The starting design is an 80-residue minibinder that lays an early loop and three helices against a mostly helical face of its target, a DUF5071 domain-containing protein from Lysinibacillus telephonicus.

Target sequence: MKYILRKQFEEKHMIEAEKILNHLTLTSDNAEPHLLQLFQLLKDGKISLTNQIAEVMLRFPTEITPFLFDVFGNLEESVDLKAACLQLLVPNVPFFVKIALEDELQRIANNPTEEEKGINLDKKAHEVLNGFI

Starting design: MSEEEEYGFKFFRRNGISREEAFDALRILARVEEVLDAGNKENIEKALKELEEYAEREKNPVLKKIYEKMINLVKRKMAQ

The predicted pose of the binder on its target:
Amino acid sequence: MKYILRKQFEEKHMIEAEKILNHLTLTSDNAEPHLLQLFQLLKDGKISLTNQIAEVMLRFPTEITPFLFDVFGNLEESVDLKAACLQLLVPNVPFFVKIALEDELQRIANNPTEEEKGINLDKKAHEVLNGFI
Amino acid sequence: MSEEEEYGFKFFRRNGISREEAFDALRILARVEEVLDAGNKENIEKALKELEEYAEREKNPVLKKIYEKMINLVKRKMAQ
Repeated sequence: MKYILRKQFEEKHMIEAEKILNHLTLTSDNAEPHLLQLFQLLKDGKISLTNQIAEVMLRFPTEITPFLFDVFGNLEESVDLKAACLQLLVPNVPFFVKIALEDELQRIANNPTEEEKGINLDKKAHEVLNGFI
Repeated sequence: MSEEEEYGFKFFRRNGISREEAFDALRILARVEEVLDAGNKENIEKALKELEEYAEREKNPVLKKIYEKMINLVKRKMAQ
């Protein structure tokens, strides 16, 4: 019973994410409300940040910048989400986004939390920051 | 306001920055990057002066610091 209900819960969120991604792919109009729904799913851990989701998000670099600030500027945020954003989003955003995030990334690189250090997030942040040049 | 409506915006709001203020700043920075990428030195100098005026008038320390970082980026690119 619990396995079946959990599987249905996971499938519902994947279906919801696919609808959001289809709308964002087919049109750029009114992107922000759909992006906010996607951010909620990611931050609540209901979906994972995949390459496919990242590709869609990167079409809207200005609109995803506040989300990235929330991820990196919040010590309580999931380190798995931080790591996925560092790998899939931050290297591919425009310079204006990179310079806006620089202080938050430098904090992770130089003064990681124990949880961040435990997944080598400090090393990943250093690698990303070196690519800003 | 519900947490769902604030997703992707808690950092800026915690720092006293409205949604409108944050996106206005980000659009300014994006425009400056476009001018920088276009490579016309005269247009870049004009964008730099405008950005310096935005930074001088900005009272919010988070936004002011971001403007100053972009100013330094532009100056570094002009020196290349």

All structures and binding changes here come from a computational model, not from measurement.

The binder's backbone from G8 to F11 hydrogen-bonds to target D70, while binder F9, F12, F23 and L26 gather around target P66. Binder L29 and A30 meet target F96, and binder E33 hydrogen-bonds to the backbone of target F95 and F96. Salt bridges join binder R19 to target E32, and binder K65 and K69 to the target's E102/D103 patch. Each mutant changes the parent sequence, meaning the best binder so far.

What would you expect if F12Y and A30L were applied to the binder?

Result: Expect much weaker binding. Y12 still lies against target P66 and F69, and L30 against target F96, but binder F23 loses target P66. The added hydroxyl or the bulkier leucine may crowd a close fit, though the contacts do little to explain so large a drop.

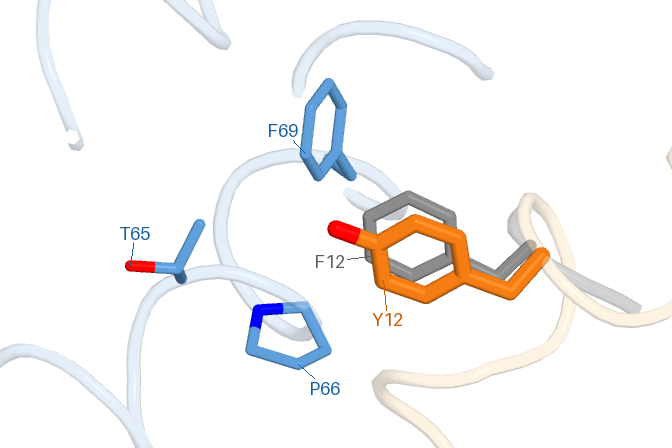
F12Y beside target T65, P66 and F69, with the old side chain gray, the new one orange and target residues blue. These views use one predicted model apiece and draw its polar contacts as dashes; the text counts only contacts that most of the models share.

In which direction do G8P and L26T push binding?

Result: Sharply downward, the model predicts. Position 8 loses its backbone hydrogen bonds to target F67 and D70, plausibly because proline has no amide hydrogen to donate. Binder F9 also loses its bond to target D70, and the shorter T26 no longer reaches target P66.

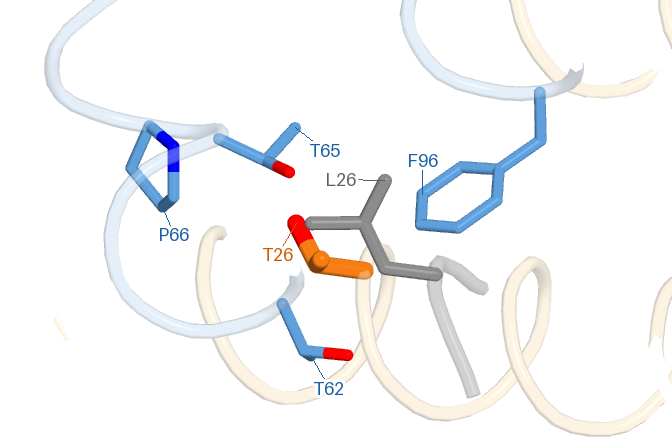
L26T with target T62, T65, P66 and F96.

Is it true that Y7A and K10I would leave binding unaffected?

Result: No, predicted binding drops steeply. The binder sits differently: position 7 leaves target F39 and Q40, and I10 lies against target T65, P66 and F69 instead of bonding to D70. Removing a ring and adding a hydrophobic side chain nearby may favor this rearrangement.

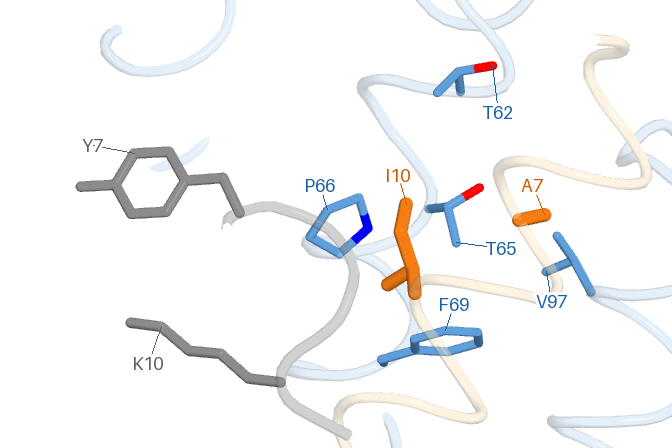
Y7A and K10I near target T62, T65, P66, F69 and V97, with the old binder overlaid on the new pose.

Is the F9Y, E33L mutant going to bind the target worse?

Result: Yes, far worse by prediction, and the model cannot place it reliably. Leucine cannot reproduce the hydrogen bonds from binder E33 to the backbone of target F95 and F96, while Y9 adds a hydroxyl to a ring that rested on target P66. Either could contribute.

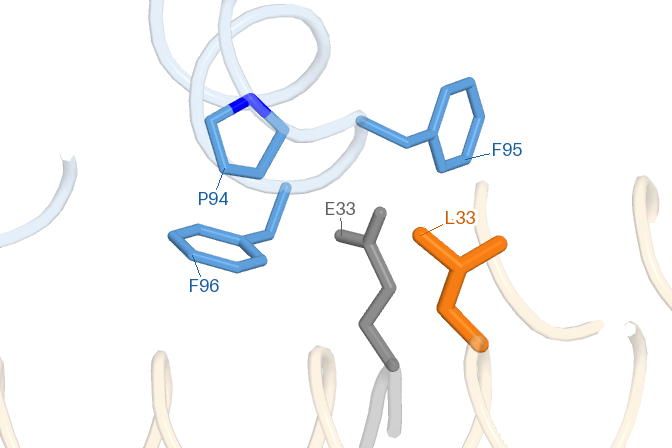
E33L beside target P94, F95 and F96.

If we make F9H, F12L and R19Y, do we lose affinity?

Result: Yes, predicted affinity falls greatly. H9 has no lasting contact, L12 keeps target F69 but loses P66, and binder G8 loses its bond to target D70. Y19 reaches target P66 but trades the salt bridge with target E32 for a hydrogen bond. The two phenylalanines may help seat the loop.

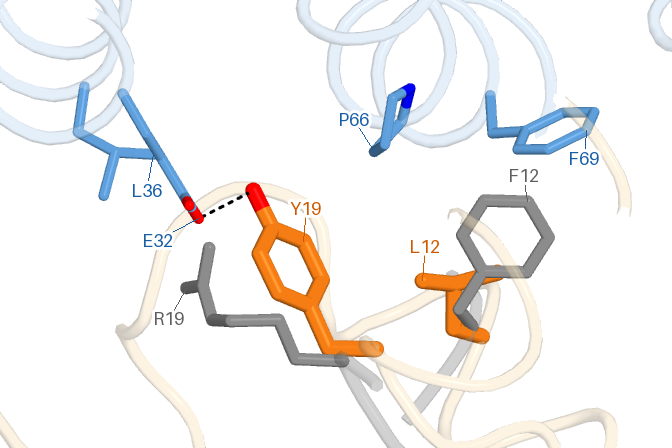
R19Y and F12L with target E32, L36, P66 and F69.

What would you expect from applying F11V and F23M?

Result: Expect stronger binding. V11 keeps its backbone bond to target D70 and its contact with target F69, and touches target G73 in place of E104. M23 stays on target T62, E63 and P66 but leaves E32. Flexible methionine may suit this partly acidic surface better than a rigid ring, though neither change is tested alone. Both enter the parent sequence.

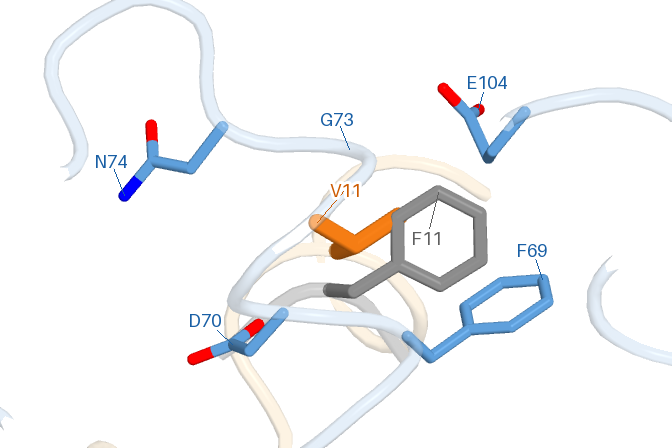
F11V among target F69, D70, G73, N74 and E104.

Which way do K10F, A30D and K65I move binding?

Result: Far downward in the model, which finds no dependable pose. Judging from the parent, D30 would put a charge against the ring of target F96, and I65 cannot form the salt bridge to target D103. Binder K10 bonded through its backbone, so its replacement is harder to interpret.

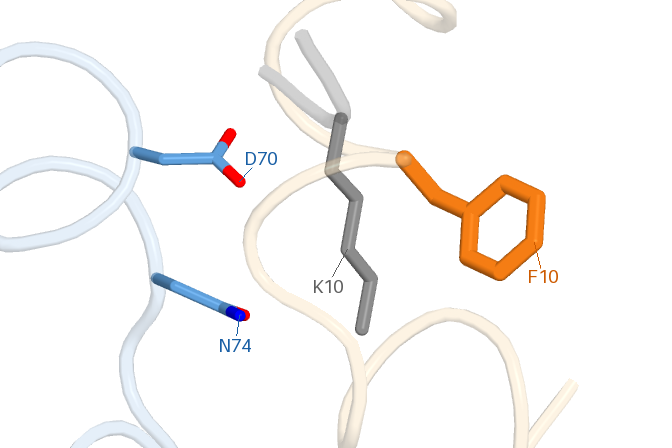
K10F near target D70 and N74, overlaid on the parent's pose.

Would L26N, E33Y and M70T leave binding unaffected?

Result: No, computed binding falls heavily, and the binder's placement becomes uncertain. In the parent, L26 covers target T65, P66 and F96, and M70 covers target F96 and I99. Polar replacements probably suit this largely nonpolar surface poorly, while Y33 removes the carboxylate that held the target backbone.

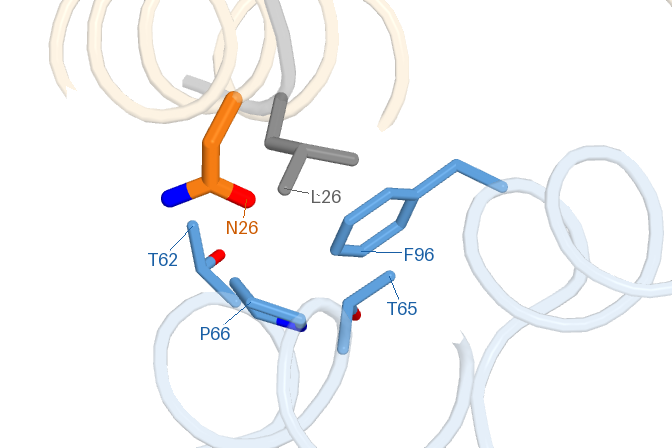
L26N with target T62, T65, P66 and F96, overlaid on the parent's pose.

Will the F12I, E33F, K77L mutant bind worse?

Result: Yes, it is predicted to be much worse, with no convincing bound arrangement. Binder K77 only grazed target F95, so the likelier causes are losing the aromatic ring against target P66 and F69 and losing the hydrogen bonds of binder E33.

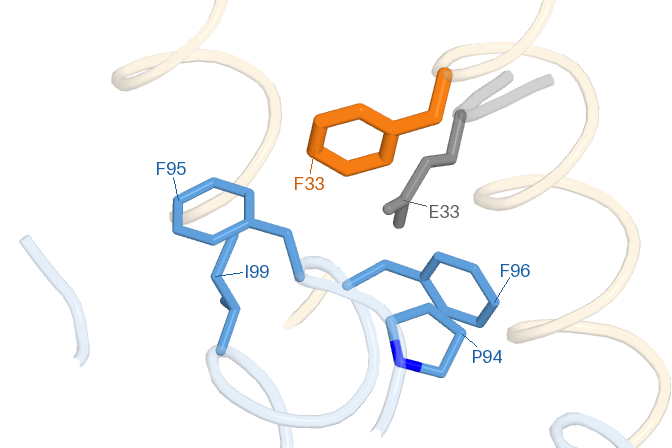
E33F beside target P94, F95, F96 and I99.

If we make K10H and E33M, does affinity suffer?

Result: Yes, modelled affinity falls sharply. H10 loses the backbone bond to target D70. M33 still touches target F95 but cannot bond to the backbone there, and binder L26 and M70 both slip off target F96. Nonpolar contact seems a poor substitute for these polar anchors.

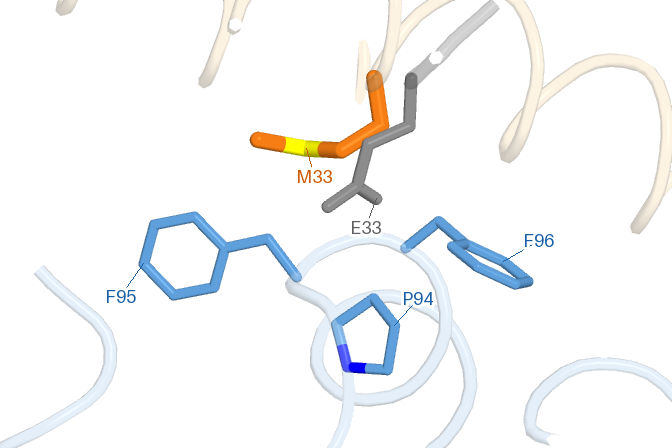
E33M beside target P94, F95 and F96.

What would you expect if the binder carried F12V, L29Y and K65N?

Result: Expect far weaker binding. No trustworthy pose emerges, so the parent's contacts are the only guide. Valine may be too small to span target P66 and F69, tyrosine may crowd target F96, and neutral asparagine gives up the charge pairing with target D103.

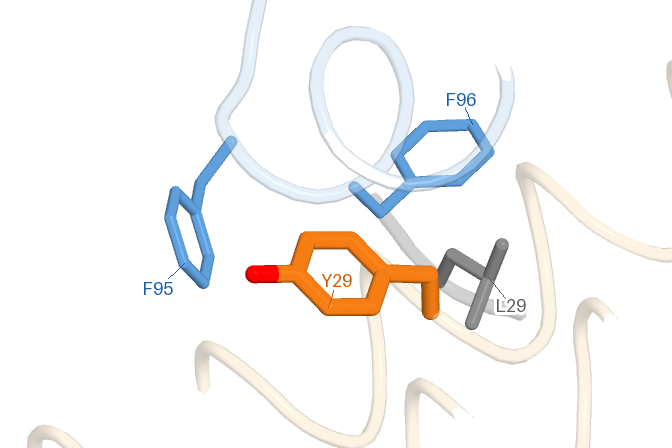
L29Y next to target F95 and F96.

In which direction do E4K, K69M and L73P push binding?

Result: Steeply downward, by prediction. M69 touches target I99 and A100 but forfeits the salt bridges to target E102 and D103. P73 still meets target F95 and I99, though proline may strain its helix. Position 4 loses only a glancing contact with target L36, while binder V11 comes away from target F69 and G73.

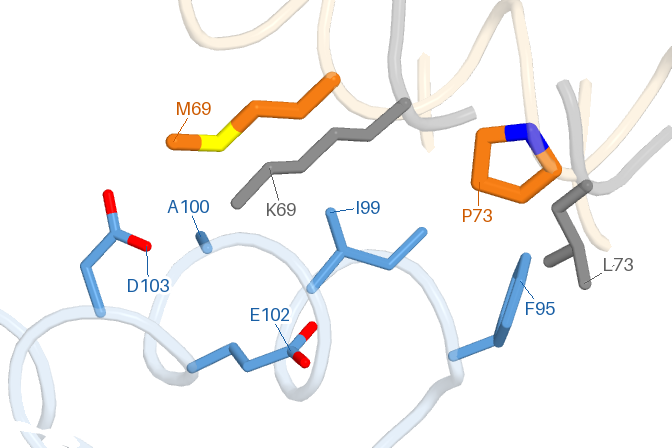
K69M and L73P with target F95, I99, A100, E102 and D103.

Is it true that K10E and L26N make no difference to binding?

Result: No, expected binding drops greatly, and the model settles on no clear pose. E10 would bring a negative charge near target D70, and N26 a polar amide against target P66 and F96. Both N26 mutants fare badly, but neither isolates that change.

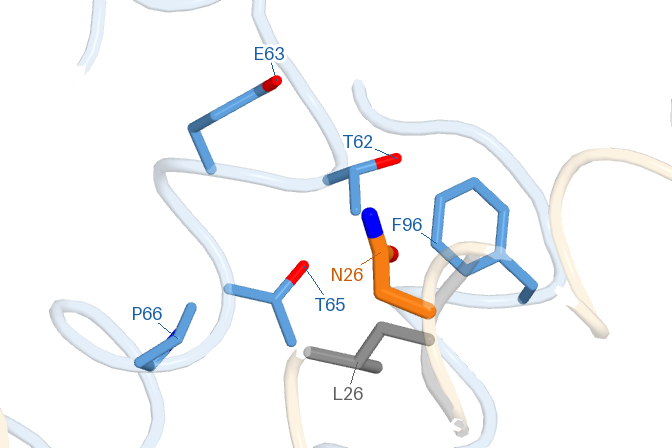
L26N with target T62, E63, T65, P66 and F96, overlaid on the parent's pose.

Is the A30G, E33M, K69D mutant going to bind worse?

Result: Yes, far worse in the model, which cannot position it with confidence. G30 removes the methyl group that met target F96 and may loosen its helix. M33 lacks the carboxylate that bonded to the target backbone, and D69 would face like charges on target E102 and D103.

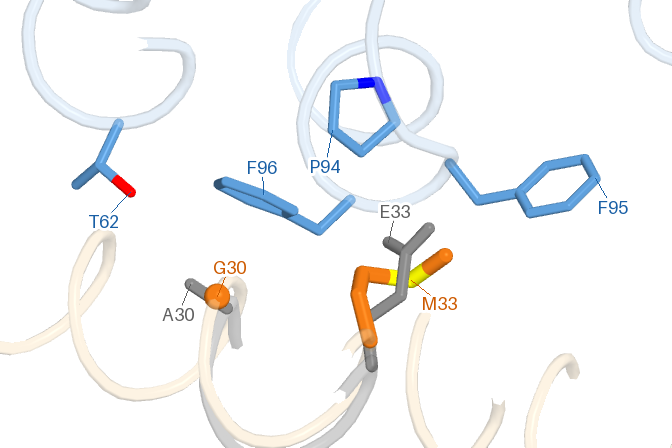
E33M and A30G near target T62, P94, F95 and F96, overlaid on the parent's pose.

If we make V11W, L73F and K77R, do we lose affinity?

Result: No, we are predicted to gain it. W11 keeps the contacts with target F69, D70 and G73 and also reaches target E104. F73 lies on target F95 and I99 as leucine did, and R77, like lysine, only brushes target F95. The larger rings may cover these patches more fully, outweighing a few contacts lost elsewhere, but their separate effects are unknown. All three changes join the parent sequence.

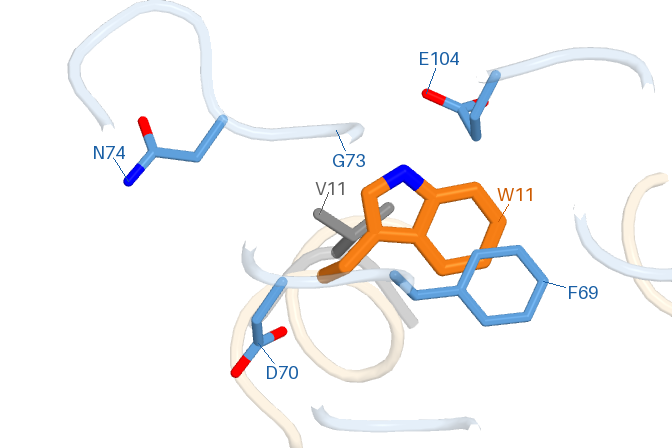
V11W among target F69, D70, G73, N74 and E104.

What would you expect from F9L, L29N and M70K?

Result: Expect much weaker binding, with the pose left unresolved. Binder L29 and M70 both rested on target F96, which probably accepts an amide and a charge poorly. L9 also removes the ring that lay against target L36 and P66.

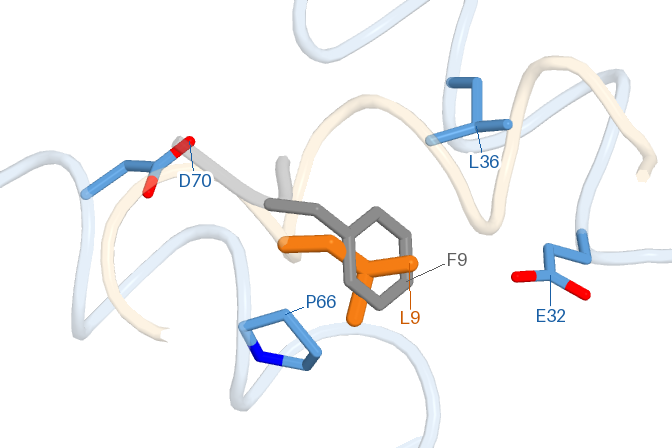
F9L near target E32, L36, P66 and D70, overlaid on the parent's pose.

Which way do Y7W, R19K and F73V push binding?

Result: Downward, the model predicts. W7 leaves target Q40 and D44 to lie among target L36, F39, F67, D70 and V71, with a hydrogen bond to target E77. K19 keeps the salt bridge to target E32, and V73 still touches target F95 and I99. These contacts do not readily explain the decline, though valine may cover its patch less well.

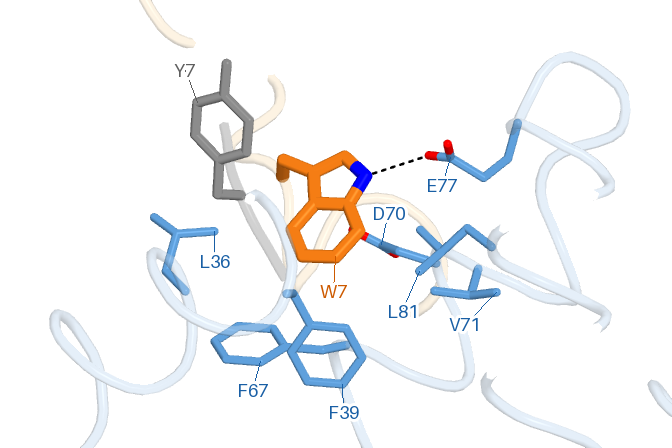
Y7W with target L36, F39, F67, D70, V71, E77 and L81.

Is it true that K65Y and R77N would leave binding unaffected?

Result: No, predicted binding drops. Y65 touches and hydrogen-bonds to target D103 but cannot form a salt bridge. N77 loses a faint contact with target F95, and binder W11 leaves target E104. Removing two positive charges may weaken attraction to this acidic face.

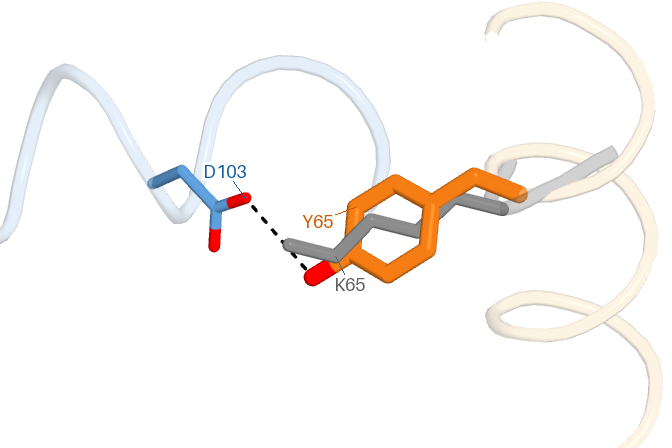
K65Y beside target D103.

Will the L26A, A30G, K65R mutant bind the target worse?

Result: Yes, much worse by prediction. A26 keeps target T65 but loses P66, and G30 scarcely reaches target F96. Binder W11 and M23 also lose target E104 and T62, respectively. R65 preserves the salt bridge to target D103, so the two shortened side chains are the likelier cause.

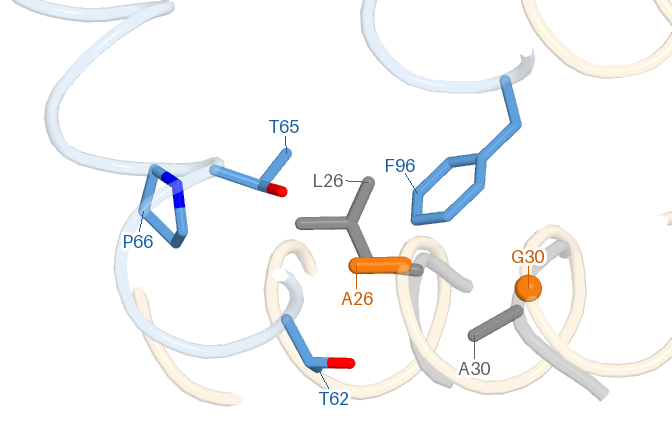
L26A and A30G with target T62, T65, P66 and F96.

The best design overall carries F11W, F23M, L73F and K77R relative to the start. It is predicted to bind more strongly than the starting design, and its interface is modelled with confidence.

Final design: MSEEEEYGFKWFRRNGISREEAMDALRILARVEEVLDAGNKENIEKALKELEEYAEREKNPVLKKIYEKMINFVKRRMAQ

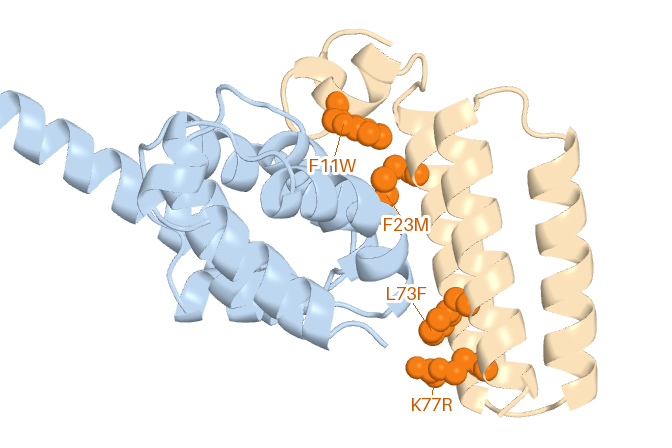
The final complex, with the target pale blue, the binder pale orange and side chains that differ from the start as orange spheres.

Every mutant combines changes, so preferences at single positions are inferences. The predictions favor two polar anchors: binder backbone at positions 8 to 11 hydrogen-bonding to target D70, and binder E33 bonding to the backbone of target F95 and F96. Between them, they favor nonpolar cover, with aromatic F9 and F12, flexible M23 and aliphatic L26 around target P66, and binder L29, small A30 and M70 against target F96.

Large rings appear welcome at binder position 11, beside target F69 and G73, and at position 73, on target F95 and I99. Positive side chains at binder positions 19, 65 and 69 suit the target's acidic E32, E102 and D103. The predictions argue against proline at binder position 8 or 73, replacing K10 or E33, shrinking the side chains around target P66 and F96 or making them polar, and removing the positive charges that face target D103.